The target is a protein containing a barstar (barnase inhibitor) domain. The site is a mostly helical surface that mixes charged and hydrophobic side chains, and the binder is a nanobody, numbered sequentially along its chain. Every structure and binding outcome here comes from computation rather than experiment.

Target sequence: MASKQKLHLDGSEFSTLEGFYDHVSLRIIPGAEWGRNLDAFNDILRGGFGTPEEGFILCWDNHEISKRNLGYVETARQLRKRLERCHPSNTASVENYLAEALKNEGPTVFDWLVEIIQRHCPGGNEEADGIELILR

Starting nanobody: EVQLLESGGGEVQPGGSLRLSCAASGFKIKDYDMSWYRQAPGKQREWVSVILGKGITIYAESVKGRFTISRDNAKNTLYLQMSSLRAEDTAVYYCARLAIDDSDEGGISWGQGTLVTVKP

In silico complex, binder last:
Amino acid sequence: MASKQKLHLDGSEFSTLEGFYDHVSLRIIPGAEWGRNLDAFNDILRGGFGTPEEGFILCWDNHEISKRNLGYVETARQLRKRLERCHPSNTASVENYLAEALKNEGPTVFDWLVEIIQRHCPGGNEEADGIELILR
Amino acid sequence: EVQLLESGGGEVQPGGSLRLSCAASGFKIKDYDMSWYRQAPGKQREWVSVILGKGITIYAESVKGRFTISRDNAKNTLYLQMSSLRAEDTAVYYCARLAIDDSDEGGISWGQGTLVTVKP
């Protein structure tokens, strides 16, 4: 039985989504170029950027700090940025998500990232990618 | 130095109107997303409305159709026109400047607040 490689994120080392992308560049895919967006992060979890093809264990250390830092203030900031460039057909939905975040309700950036990772974990639509998430 | 100074609060009858102002200094309000929040006695501060730098306005459901956020970039002033006021609108109202980027000094910048009281 082969053990999967463990790769680590440290929630104390970033406080924004952009900081998360920097952290992924440093800790998960050192030396690889990537798109630095949510779709590109999803692609990293599929493998091929120097991570094991059979998947890996992603340990999110200090995840409670990430929950706080990637919480509603950061979520509202990201949704305001999204409104600047989104297709007009998406404006109403993004405005609704923004209003929720401004009320401290709805999903946060932390929730977006966990949901993306969980797609590739057991029970997810892409579970064959072999990801395991450990929140510590 | 960033300063936000609210004014225009006071006592008003139910169904009445007030216009709140927030004079900004130390930055240009046209460059920021600006917001109103309120806090009733004994309750958590809650979001009321935001006007984005490009002019999109968004409102909490409880105030839609009754409140209008606007700004005057030349006067560097944010406004909240309140109408059809109700007892539940009684609160201290705060002007807020929202963060632009991933800078850690850029949480929300708050004014001192102005009291609105809707009396029977």

The starting nanobody is the first lead. Its D33, L52 and L98 surround target R80, with D33 forming a salt bridge and the binder's A99 backbone adding a hydrogen bond. Binder W47 rests against target A99, L102 and K103. All substitutions are in the binder.

## Design 1

Binder K54 grazes target L83 and E84, while binder L98 lies against target R80. Do K to R at position 54 and L to V at position 98 leave binding intact?

Prediction: No, they impair it severely. No reliable pose emerges, but valine may be too short to support R80.

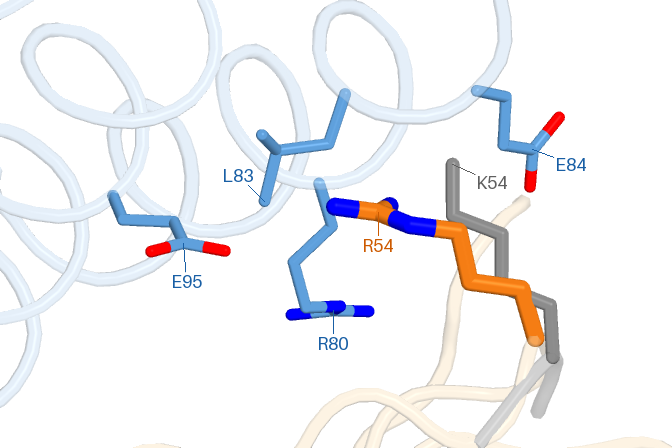
K to R at position 54 on the earlier pose, near target R80 and E84 (old side chain gray, new orange, target blue). These views use one predicted model apiece and draw its polar contacts as dashes; the text counts only contacts that most of the models share.

## Design 2

Binder D33 pairs with target R80, and binder V50 contacts target L102. If D to P at position 33 and V to W at position 50 were the only differences, would binding remain the same?

Prediction: No, it would decrease sharply. The binder's placement is uncertain; lost charge pairing or added bulk could be responsible.

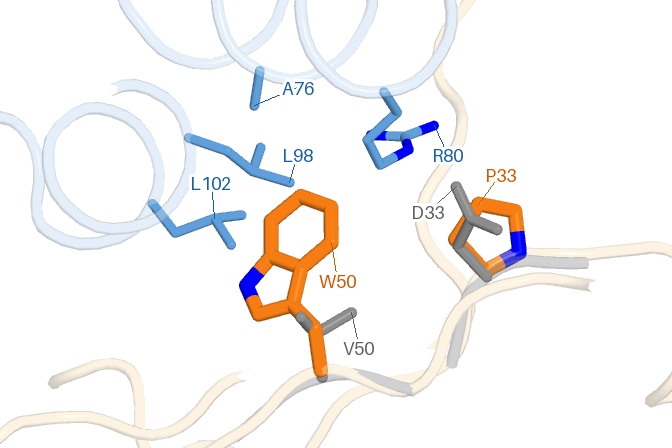
Proline 33 and tryptophan 50 on the earlier pose, with target R80 and L102.

## Design 3

Binder I56 brushes target E95, and binder L98 meets target R80. With I to K at position 56 and L to F at position 98, does the variant retain, exceed or fall short of the current lead's binding?

Prediction: It falls short. New contacts are unresolved, though a rigid ring may fit poorly beside R80.

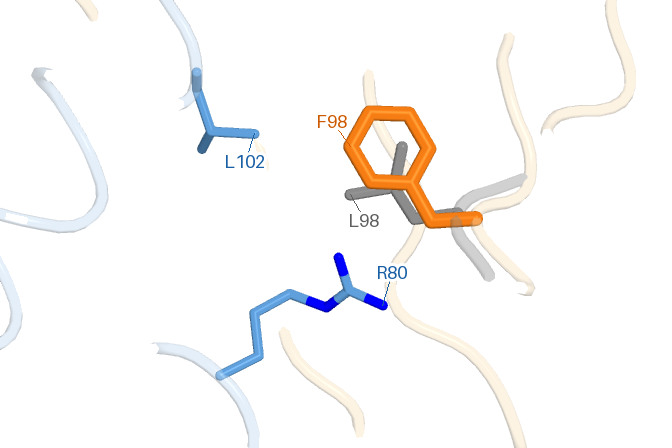
L to F at position 98 on the earlier pose, with target R80 and L102.

## Design 4

Binder D33 and L98 both hold target R80. Do D to I at position 33 and L to K at position 98 compromise binding?

Prediction: Yes, badly. There is no dependable pose, but R80 loses an acidic partner and probably faces a repelling positive charge.

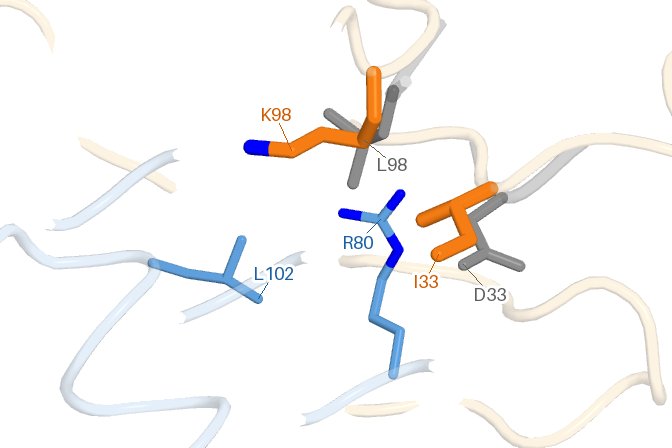
Isoleucine 33 and lysine 98 on the earlier pose, with target R80 and L102.

## Design 5

Binder D33 bridges to target R80, and binder I58 leans on target E95 and L98. With D to R at position 33 and I to F at position 58, would the binder lose grip?

Prediction: Yes, its grip would loosen greatly. No clear arrangement emerges; repulsion between the two arginines is a plausible cause.

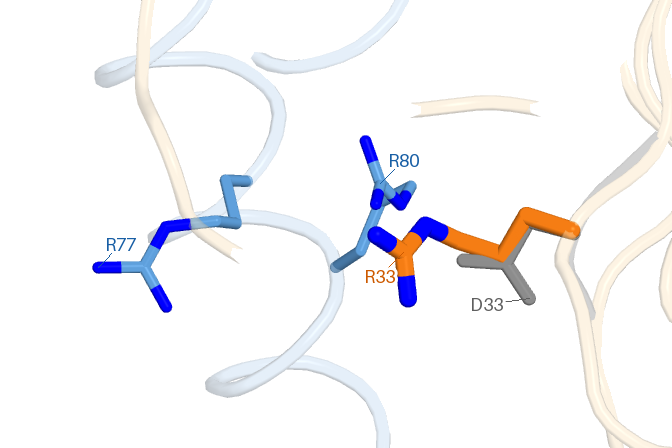
D to R at position 33 on the earlier pose, with target R77 and R80.

## Design 6

Binder L98 supports target R80, and binder D101 just reaches target R77. Do L to N at position 98 and D to W at position 101 leave binding intact?

Prediction: No, they impair it severely. The pose is uncertain, but losing leucine's fit, or an acid near R77, may matter.

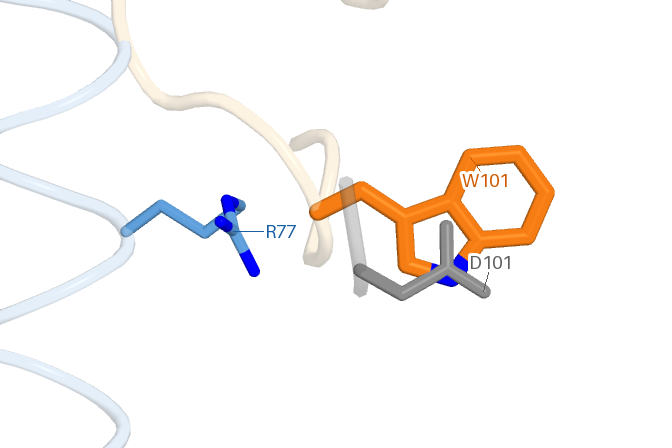
D to W at position 101 on the earlier pose, with target R77.

## Design 7

Binder G53 has no stable target contact, and binder I100 grazes target R77 and R80. If G to K at position 53 and I to D at position 100 were the only differences, would binding remain the same?

Prediction: No, it would increase greatly, and this becomes the current lead. K53 forms a salt bridge with target E84, while D100 lightly touches R77. Both charges plausibly complement the target, though their contributions cannot be separated.

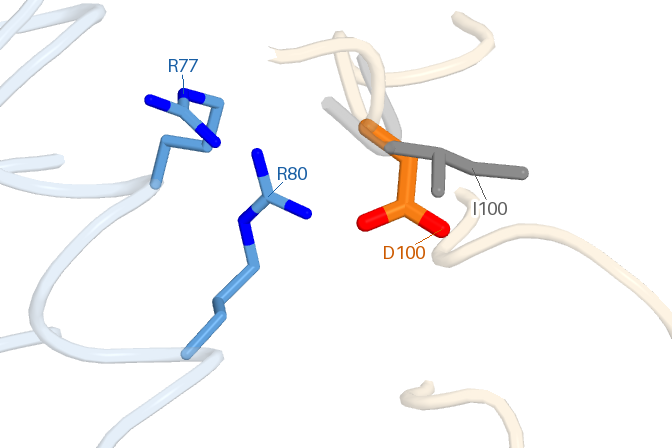
I to D at position 100, with target R77 and R80.

## Design 8

Binder V50 sits against target L102, and binder D101 skims target R77. With V to W at position 50 and D to W at position 101, does the variant retain, exceed or fall short of the current lead's binding?

Prediction: It falls far short. The binder cannot be placed reliably, perhaps because tryptophan is too large at one or both positions.

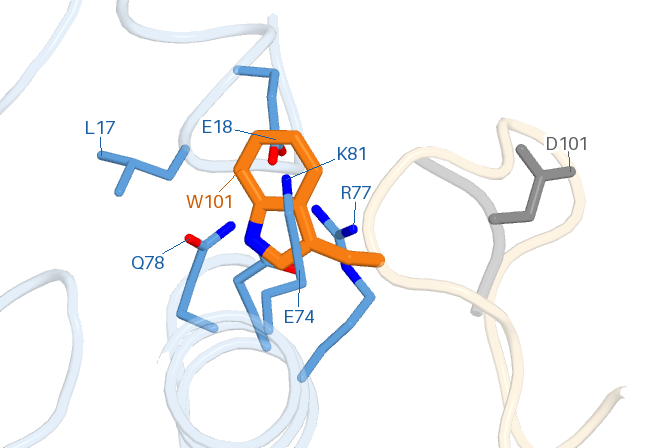
D to W at position 101 on the earlier pose, with target R77, Q78 and K81.

## Design 9

Binder K54 grazes target E84, and binder D104 brushes target S15 and T16. Do K to R at position 54 and D to G at position 104 compromise binding?

Prediction: No, the variant roughly matches the current lead, which stays. R54 rests on E84 and forms a salt bridge, while G104 skims target R77. The bridge may add little because binder K53 already pairs with E84 in the lead.

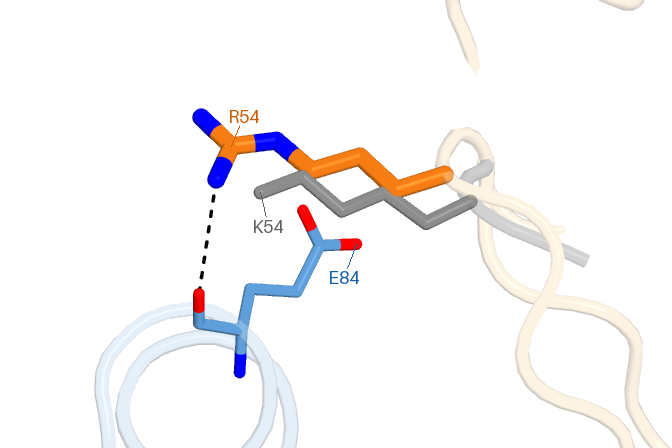
K to R at position 54, with target E84.

## Design 10

Binder I56 and I108 only graze target E95 and V73, respectively. With I to R at position 56 and I to Y at position 108, would the binder lose grip?

Prediction: No, its grip would tighten, making this the current lead. R56 lies against E95 in a salt bridge, and Y108 settles on V73. Binder D101 gains a salt bridge to target R77, while binder I58 loses its packing against target L98. The longer side chains probably reach partners that isoleucine could only brush.

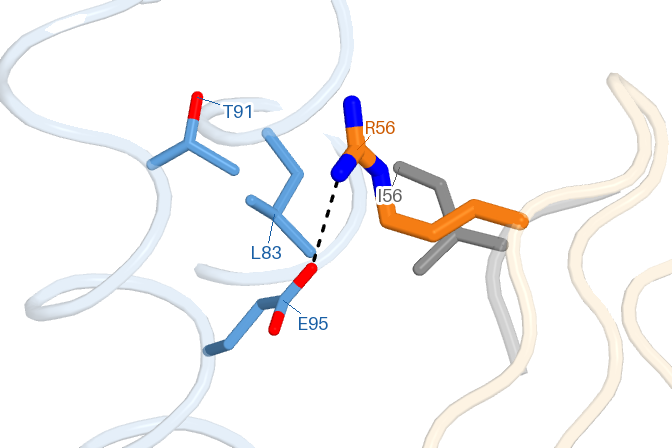
I to R at position 56, with target L83, T91 and E95.

## Design 11

Binder D100 skims target R77, and binder Y108 covers target V73. Do D to A at position 100 and Y to A at position 108 leave binding intact?

Prediction: No, they impair it. A100 still grazes R77, but A108 has no lasting contact, and binder V50 no longer rests on target L102. Reduced hydrophobic packing likely contributes.

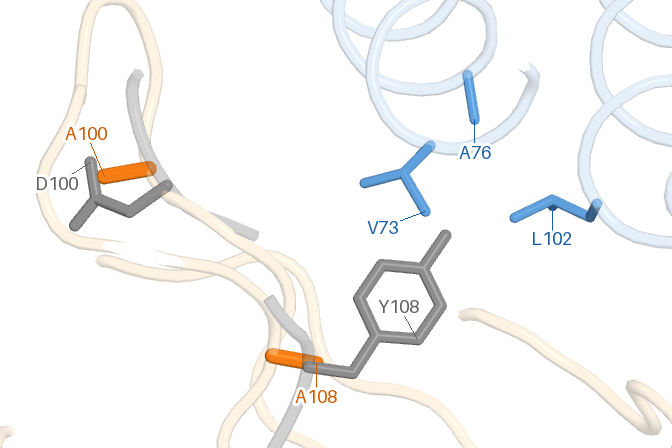
The alanine substitutions at positions 100 and 108, with target V73, A76 and L102.

## Design 12

Binder D33 pairs with target R80, and binder V50 meets target L102. If D to M at position 33 and V to I at position 50 were the only differences, would binding remain the same?

Prediction: No, it would decrease sharply. No trustworthy pose results. Methionine cannot form the salt bridge, and isoleucine may crowd L102.

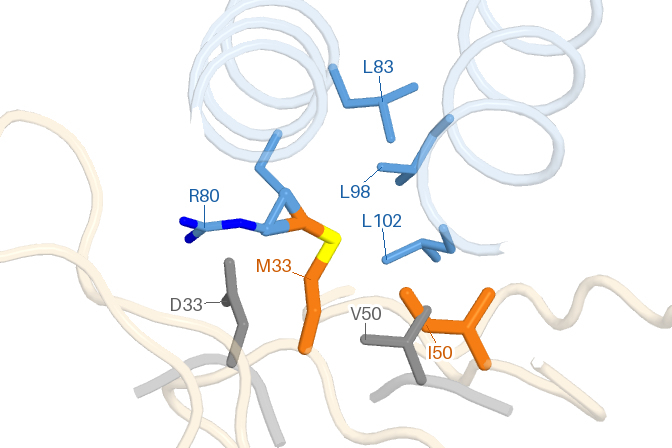
Methionine 33 and isoleucine 50, with target R80 and L102.

## Design 13

Binder L52 flanks target R80, and binder Y108 contacts target V73. With L to G at position 52 and Y to F at position 108, does the variant retain, exceed or fall short of the current lead's binding?

Prediction: It falls far short. Contacts are unresolved, but phenylalanine keeps the ring, so losing the leucine seems the likelier cause.

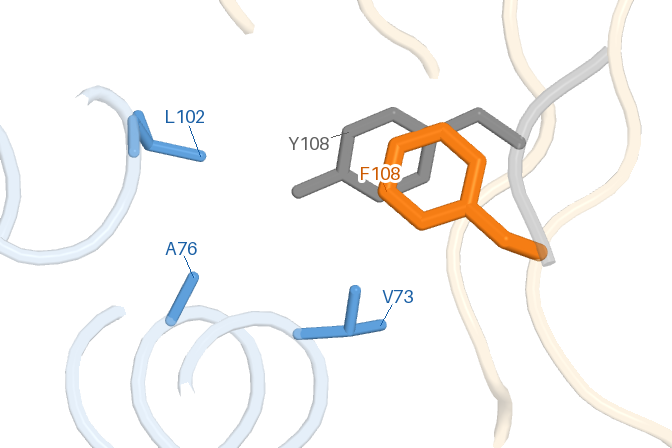
Y to F at position 108, with target V73, A76 and L102.

## Design 14

Binder D100 brushes target R77, while binder D101 bridges to it and leans on target K81. Do D to Y at position 100 and D to W at position 101 compromise binding?

Prediction: Yes, severely. The pose is uncertain, but bulky aromatics probably suit this basic patch less well than small acids.

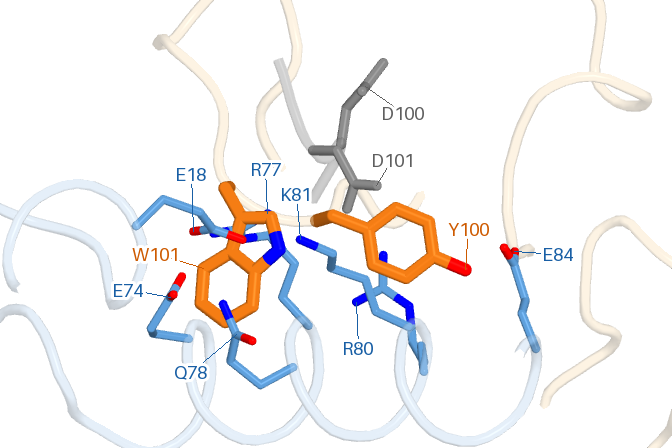
Tyrosine 100 and tryptophan 101 on the earlier pose, with target R77, R80 and K81.

## Design 15

Binder L52 contacts target R80, and binder D101 engages target R77 and K81. With L to D at position 52 and D to L at position 101, would the binder lose grip?

Prediction: Yes, its grip would loosen greatly. No reliable placement emerges. The swap may cost both nonpolar packing at 52 and charge pairing at 101.

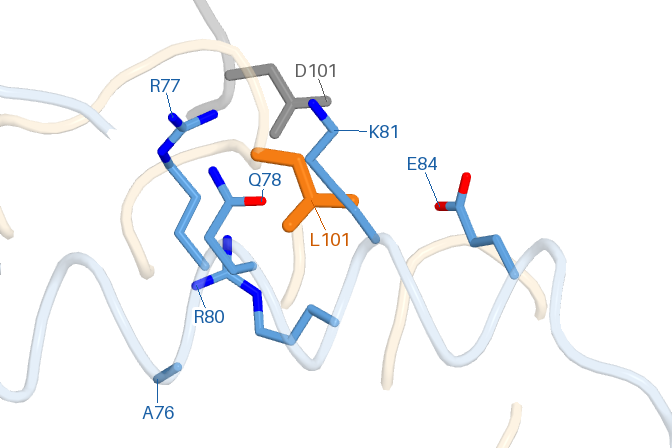
D to L at position 101 on the earlier pose, with target R77, R80 and K81.

## Design 16

Binder A99 hydrogen-bonds to target R80 through its backbone, and binder G106 grazes target V73. Do A to Q at position 99 and G to L at position 106 leave binding intact?

Prediction: Yes, essentially untouched, and the current lead stays. Q99 keeps the backbone bond, adds another hydrogen bond to R80 and rests on target R77. L106 brushes target S15, N69 and V73. Binder D101 trades its R77 salt bridge for a backbone hydrogen bond and nears the like-charged target E84, so gains and losses may cancel.

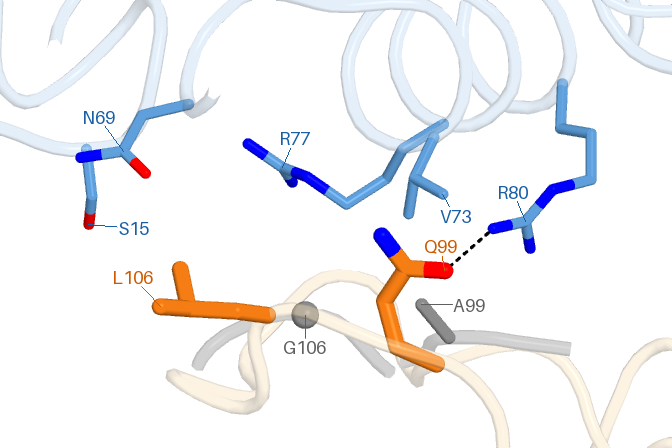
Glutamine 99 and leucine 106, with target V73, R77 and R80.

## Design 17

Binder D33 pairs with target R80, and binder D101 engages target R77 and K81. If D to E at position 33 and D to A at position 101 were the only differences, would binding remain the same?

Prediction: No, it would decrease sharply. E33 keeps the R80 contacts but lies close to target E84, while A101 offers only a backbone hydrogen bond to R77. Repulsion between the acids and the lost contacts at 101 may both contribute.

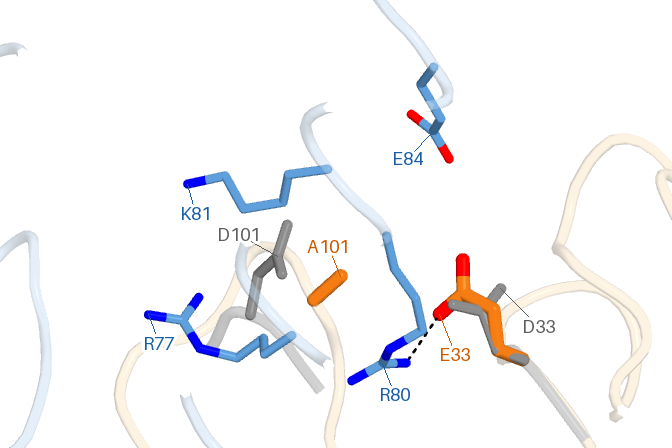
Glutamate 33 and alanine 101, with target R77, R80, K81 and E84.

## What does this target want from a binder?

Design 10 is the best overall, with predicted binding far better than the start. It carries G to K at position 53, I to R at position 56, I to D at position 100 and I to Y at position 108.

Its sequence: EVQLLESGGGEVQPGGSLRLSCAASGFKIKDYDMSWYRQAPGKQREWVSVILKKGRTIYAESVKGRFTISRDNAKNTLYLQMSSLRAEDTAVYYCARLADDDSDEGGYSWGQGTLVTVKP

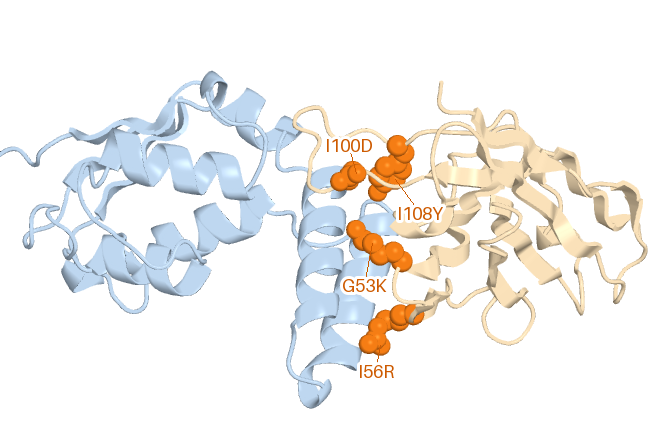
The whole complex, target pale blue and binder pale orange, with side chains that differ from the start as orange spheres.

Because substitutions come in pairs, preferences at single positions are inferences. The predictions favor enclosing target R80 with a short acid at binder position 33, leucines at 52 and 98, and the backbone of 99. They also favor hydrophobic contact: binder W47 and a compact V50 on target L102, binder I58 along target E95, and binder Y108 on target V73.

Around this core, they favor complementary charges: aspartates at binder positions 100 and 101 near target R77, arginine at 56 for target E95, and lysine at 53 near target E84, although that last salt bridge is not among the best design's main contacts.

They disfavor variants that replace binder D33, L52, L98 or D101, enlarge V50, or remove the ring at 108. Extra contacts from binder positions 54 and 99 bring no clear predicted gain.